# Minibinder mutations against a flatworm macro domain protein

The target is a macro domain-containing protein from Platyhelminthes.

Target sequence: MVSDLGSRISLWRGDITHLQIDAIANAANSQLRGGGGVDGAIHKAAGSQLLAACQKLGGCPTGDAKLTPGFNLPSKYVIHCVGPVGRNDAALESTYRKALELCSEHNIQSVAFPCISTGVYGFPNEAAAKVALHTVLSYLKSHQEVGFLVVYI

Starting binder sequence: MRVPFSKDSVDELGFIPLTEEDKRIIEEVAAEHVRSQGKRVRRAVATGARYDPEKDIAPYDAAVVTEDGEQHDLDLSADVRKADGDEVELTVN

A model of the two together, with the target as the first chain:
Amino acid sequence: MVSDLGSRISLWRGDITHLQIDAIANAANSQLRGGGGVDGAIHKAAGSQLLAACQKLGGCPTGDAKLTPGFNLPSKYVIHCVGPVGRNDAALESTYRKALELCSEHNIQSVAFPCISTGVYGFPNEAAAKVALHTVLSYLKSHQEVGFLVVYI
Amino acid sequence: MRVPFSKDSVDELGFIPLTEEDKRIIEEVAAEHVRSQGKRVRRAVATGARYDPEKDIAPYDAAVVTEDGEQHDLDLSADVRKADGDEVELTVN
Repeated sequence: MVSDLGSRISLWRGDITHLQIDAIANAANSQLRGGGGVDGAIHKAAGSQLLAACQKLGGCPTGDAKLTPGFNLPSKYVIHCVGPVGRNDAALESTYRKALELCSEHNIQSVAFPCISTGVYGFPNEAAAKVALHTVLSYLKSHQEVGFLVVYI
Repeated sequence: MRVPFSKDSVDELGFIPLTEEDKRIIEEVAAEHVRSQGKRVRRAVATGARYDPEKDIAPYDAAVVTEDGEQHDLDLSADVRKADGDEVELTVN
């Protein structure tokens, strides 16, 4: 069971806002004010209540993550993940770990991640993927409760 | 510095789509602010833009990473009431 980590991680291509899943992660800014890219798509699909909920959180430090309901999304929750600008492996690892810890705390058994800190944030794609995978695999090794993880490339 | 602004470009949720030139302007304003504090800038990135019709202001978000590895998250704004044609003045809050 624990030794079959490959069955708990899937690669998937498509619109993350259409996934009927316990949680989707958002590539958020530290102000939690929305933006372009996947952040904009998530806010558009969730409706205006998502921004209102984010404002009540008062921001989220780089390297951290915070949870909101999914509102009009098919997912039950959004996990707003704030990755570093530029390459910072420790901060990116921290962001993924904090997101997974929120999953454990709220009995979230499935989560999909977009690419975090890549693109305009400047984390090189291959390096970011290695940090993400290492962090997820390490977490799943010690936690049986997350049923699967969808990595969105 | 001034950035192009038009209320017609604001989407139904209040977000402003940023061109690459808009991003460069926002990033330069943010970078110069951090440089004025005596720090060397490694990277600046524009992360978002919105329009608040109740206050008639446009908040902009940016992040700056210094050469010593610090990240500075900056709030910028433009007062749309003070627009000069199709441009608004960006200030760091």

The structures described here and the effect of every mutation are computational predictions, not measurements.

## V45W and D73L

The first step combines V45W and D73L in the binder, and the variant ranks far worse than the starting sequence. Originally, V45 on strand 2 rests against target V85 and V120, while D73 on strand 4 hydrogen-bonds to target S30. The variant has no reliably predicted binding position. Added bulk or the loss of a polar group could be responsible, but the two effects cannot be separated. The starting design remains the parent sequence, the one on which the next step is built.

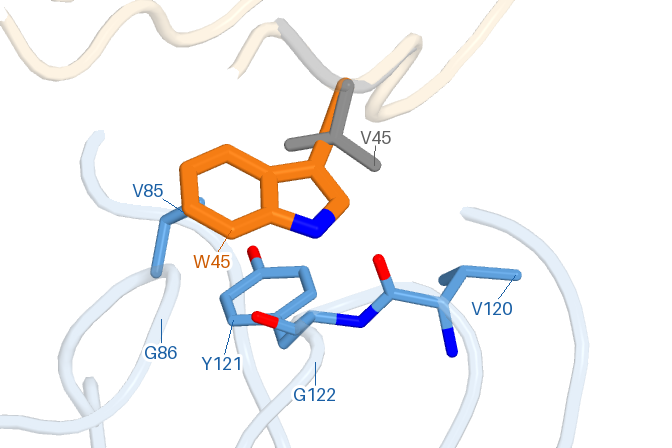
V45W is overlaid on the earlier design's pose, with the old side chain in gray, the new one in orange and target residues, including V85, V120 and Y121, in blue. These views use one predicted model apiece and draw its polar contacts as dashes; the discussion ignores those that don't recur across predictions.

## Q71L

With Q71L on strand 4, the binder is predicted to bind far more weakly, and the mutation is dropped. The glutamine lies against target V85 and hydrogen-bonds to both that residue's backbone and target T62. Leucine is similar in size but can form neither bond, which may be why the variant cannot be placed on the target with confidence.

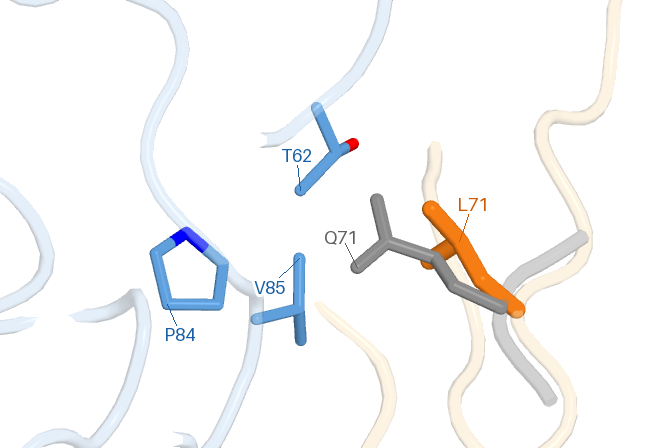
Q71L is shown with target T62, P84 and V85.

## R50W

R50W, on strand 2, ranks better and is carried forward. The arginine sits against target R33, bringing like charges together. Tryptophan keeps that contact and also reaches target L51, while binder P59 comes to rest on R33. The gain plausibly reflects relief of charge repulsion and a broad ring suited to both the flat end of an arginine and a nonpolar leucine.

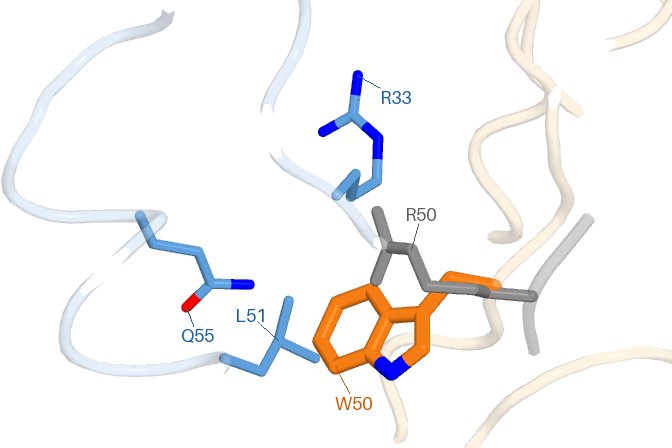
R50W appears beside target R33, L51 and Q55.

## T47K

The calculation strongly disfavors T47K, so the parent sequence keeps its threonine. This strand 2 residue lies against target Y121, whereas the lysine variant yields no dependable model of the complex. A compact, branched side chain probably fits beside the tyrosine better than a long, charged one.

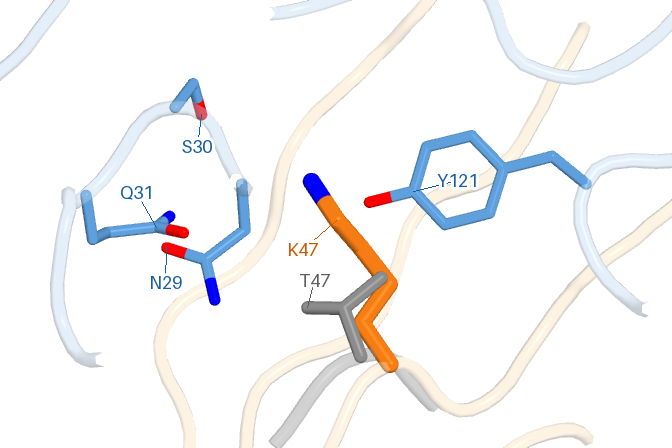
T47K is drawn with target N29, S30, Q31 and Y121.

## D75E

D75E, on strand 4, leaves the ranking essentially unchanged and is not adopted. Aspartate forms a salt bridge with target R33 and a hydrogen bond with target Q31. The longer glutamate retains only the salt bridge, suggesting that negative charge matters more here than the exact reach of the side chain.

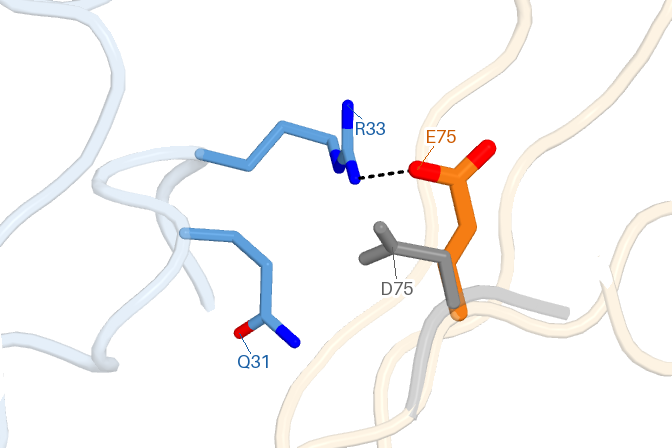
D75E is shown next to target Q31 and R33.

## R43L and D73Y

Together, R43L and D73Y rank far worse, and neither is kept. In the parent sequence, R43 on strand 2 contacts target V85, and D73 touches and hydrogen-bonds to target S30. The variant's placement is too uncertain to assign new contacts. As in the first step, D73 is replaced alongside another residue, so its share of the loss is unknown.

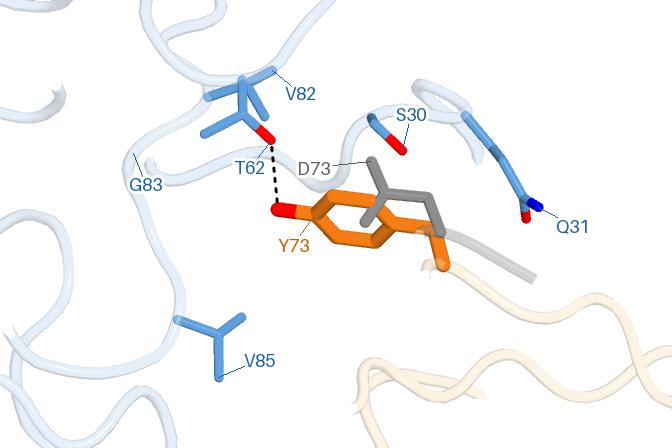
D73Y is shown among target residues including S30, Q31, T62 and V85.

## E12F

The loop mutation E12F is predicted to weaken binding and is set aside. Binder E12 forms a salt bridge with target K44 in the starting design but only grazes it in the current parent sequence. Phenylalanine finds no consistent partner on the target. The change may give up a loose electrostatic attraction without adding any packing.

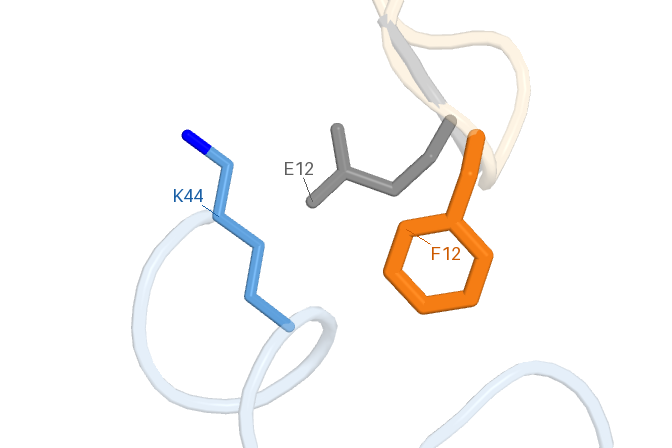
E12F is drawn with target K44.

## A63M

A63M, on strand 3, is strongly disfavored, and alanine stays. The small side chain makes only slight contact with target V85, and with methionine no well-defined complex is predicted. The light contact apparently does not mean that there is room for a much longer residue.

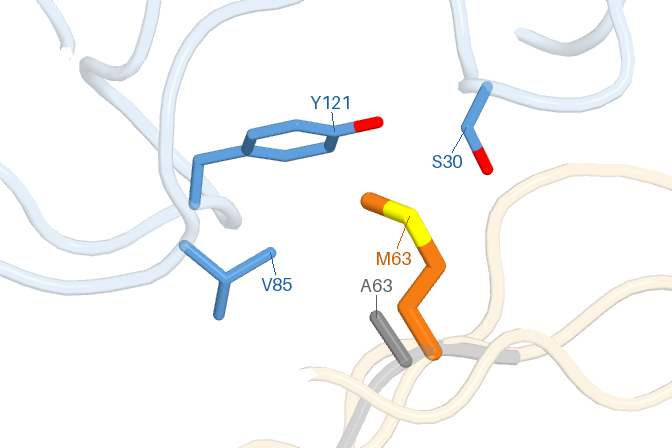
A63M appears with target S30, V85 and Y121.

## Q71R

The Q71R variant ranks far below the parent sequence and is discarded. The glutamine's hydrogen bonds to target T62 and the V85 backbone give way to an uncertain binding arrangement. Arginine can donate hydrogen bonds, but it is longer and charged. Taken with Q71L, this suggests that the site needs both the size and the neutral amide of glutamine.

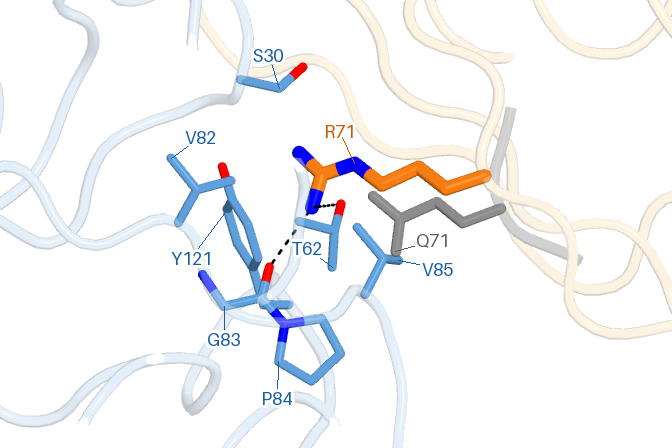
Q71R is shown among target residues including T62, P84 and V85.

## T47D

With T47D, the binder is predicted to bind more weakly, so threonine is again retained. Aspartate keeps the contact with target Y121, adds a hydrogen bond to it and touches target N29, while binder L13 gains contact with target G47. However, target Q31 loses its hydrogen bonds to binder D75 and the backbone of binder L74. These losses on strand 4, perhaps with the cost of partly burying a charge, seem to outweigh the gains.

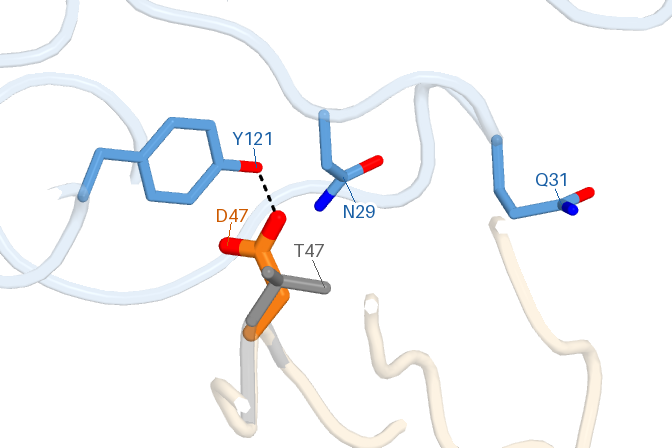
T47D is drawn beside target N29, Q31 and Y121.

## F15Q and P59W

The pair F15Q and P59W is favored, and both mutations enter the parent sequence. Binder F15, in a loop, lies against target G34 and H43. Glutamine keeps the G34 contact, gives up H43 and hydrogen-bonds to the target backbone at R33 and G35. On strand 3, W59 contacts target R33 as proline does, but offers a much broader surface. Binder W50 also reaches target Q55, and binder Q71 packs against target T62. This step alone cannot show which mutation brings the benefit.

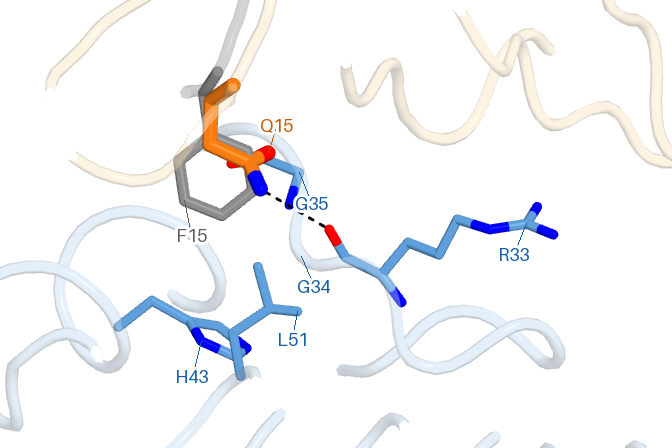
F15Q is shown with target R33, G34, G35, H43 and L51.

## W59E

W59E ranks far worse, and tryptophan is kept. Glutamate still touches target R33 and adds a salt bridge to it, while binder V45 gains contact with target V85. Elsewhere, binder Q15 loses its bond to the R33 backbone, W50 leaves target Q55, and the binder's L74 backbone no longer bonds to target Q31. An aromatic face at position 59 appears to support the surrounding interface better than a complementary charge.

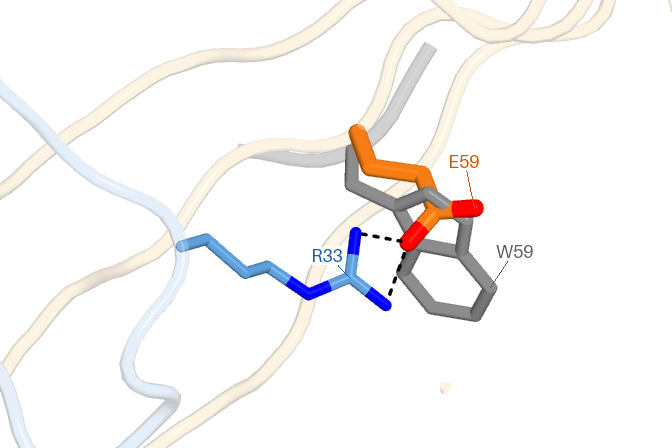
W59E appears beside target R33.

## R43E

Much weaker binding is predicted for R43E, which is not retained. Like arginine, glutamate contacts target V85, but the hydrogen bonds from binder D75 and the L74 backbone to target Q31 disappear. Replacing the arginine may shift how the binder sits, although the local contact does not explain so large a loss.

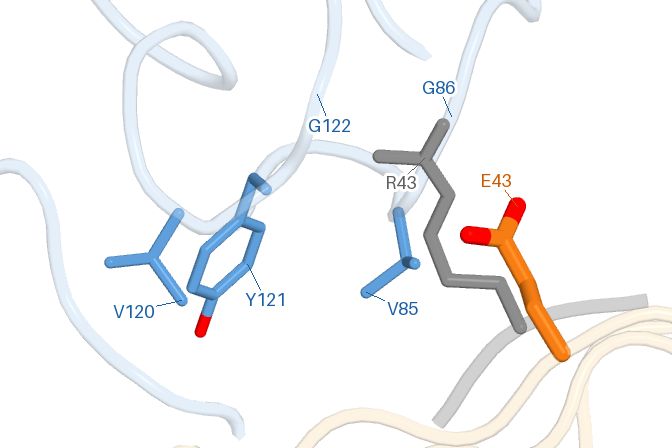
R43E is drawn with target residues including V85, V120 and Y121.

## R43K

R43K is also strongly disfavored, leaving arginine in place. Where arginine packs against target V85, lysine only brushes V85, V120, Y121 and G122. Positive charge alone is therefore insufficient, and the length and flat guanidinium group of arginine probably matter.

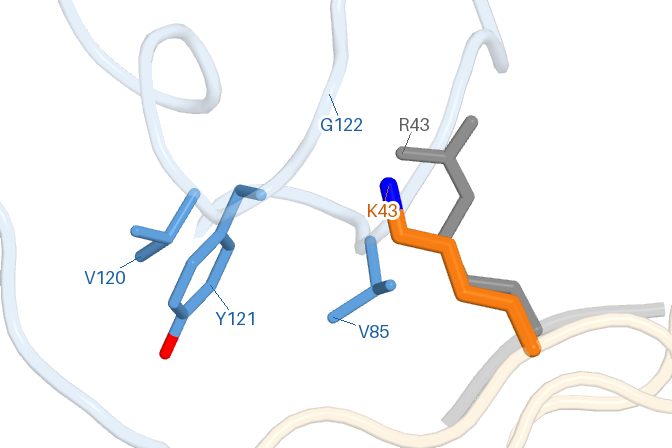
R43K is shown near target V85, V120, Y121 and G122.

## Q15F

Q15F restores the original loop residue, and the variant is predicted to bind far more tightly and is kept. The hydrogen bonds to the target backbone at R33 and G35 are lost, as is the contact between binder W50 and target Q55, but phenylalanine again covers target G34 and H43. Ring packing seems to be worth more here than polar bonds that must compete with water. Because this variant differs from the earlier R50W parent sequence only by P59W, the benefit of the paired step can now be assigned to that tryptophan.

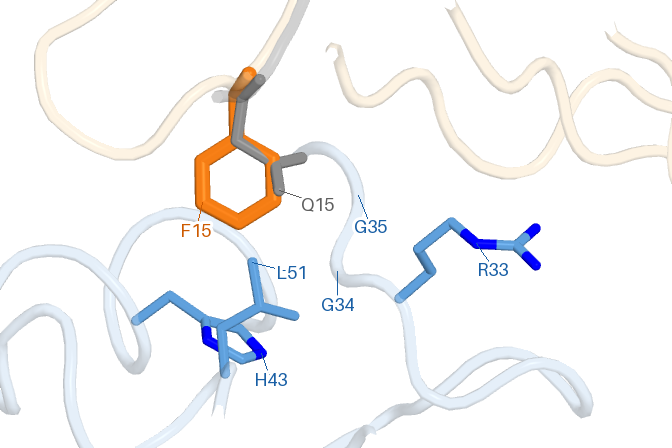
Q15F appears with target R33, G34, G35, H43 and L51.

## The design with R50W and P59W

The best design overall carries R50W and P59W and ranks far better than the start, with a confidently predicted interface.

Final binder sequence: MRVPFSKDSVDELGFIPLTEEDKRIIEEVAAEHVRSQGKRVRRAVATGAWYDPEKDIAWYDAAVVTEDGEQHDLDLSADVRKADGDEVELTVN

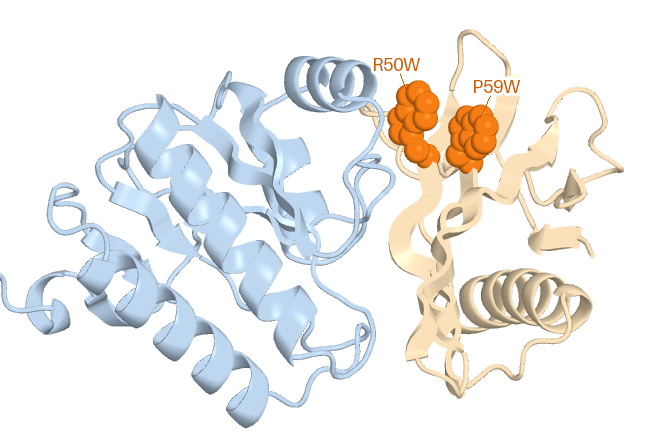
The whole final complex is shown with the target in pale blue, the binder in pale orange and the side chains changed by R50W and P59W as orange spheres.

## What the predictions favor

Around target R33, the predictions favor aromatic and acidic binder residues in distinct places. Tryptophans at 50 and 59 pack against the arginine, while D61 and D75 form salt bridges with it, and glutamate is tolerated at 75. Nearby, phenylalanine at binder position 15 is preferred over glutamine against target G34 and H43.

Along target V85, V120 and Y121, the favored binder presents arginine at 43 and compact side chains at V45, T47, A63 and V65. Its strand 4 supplies hydrogen bonds: Q71 to target T62 and the V85 backbone, D73 to target S30 and T62, and D75 and the L74 backbone to target Q31. Binder V45, D61, V65 and D73 are never varied alone, so their individual requirements are less certain.

The calculation argues against added bulk at binder position 63, a charge at 47, glutamate at 59, phenylalanine at 12, and replacing R43 or Q71. It also disfavors variants that gain a local hydrogen bond or salt bridge while losing the backbone bond to target Q31.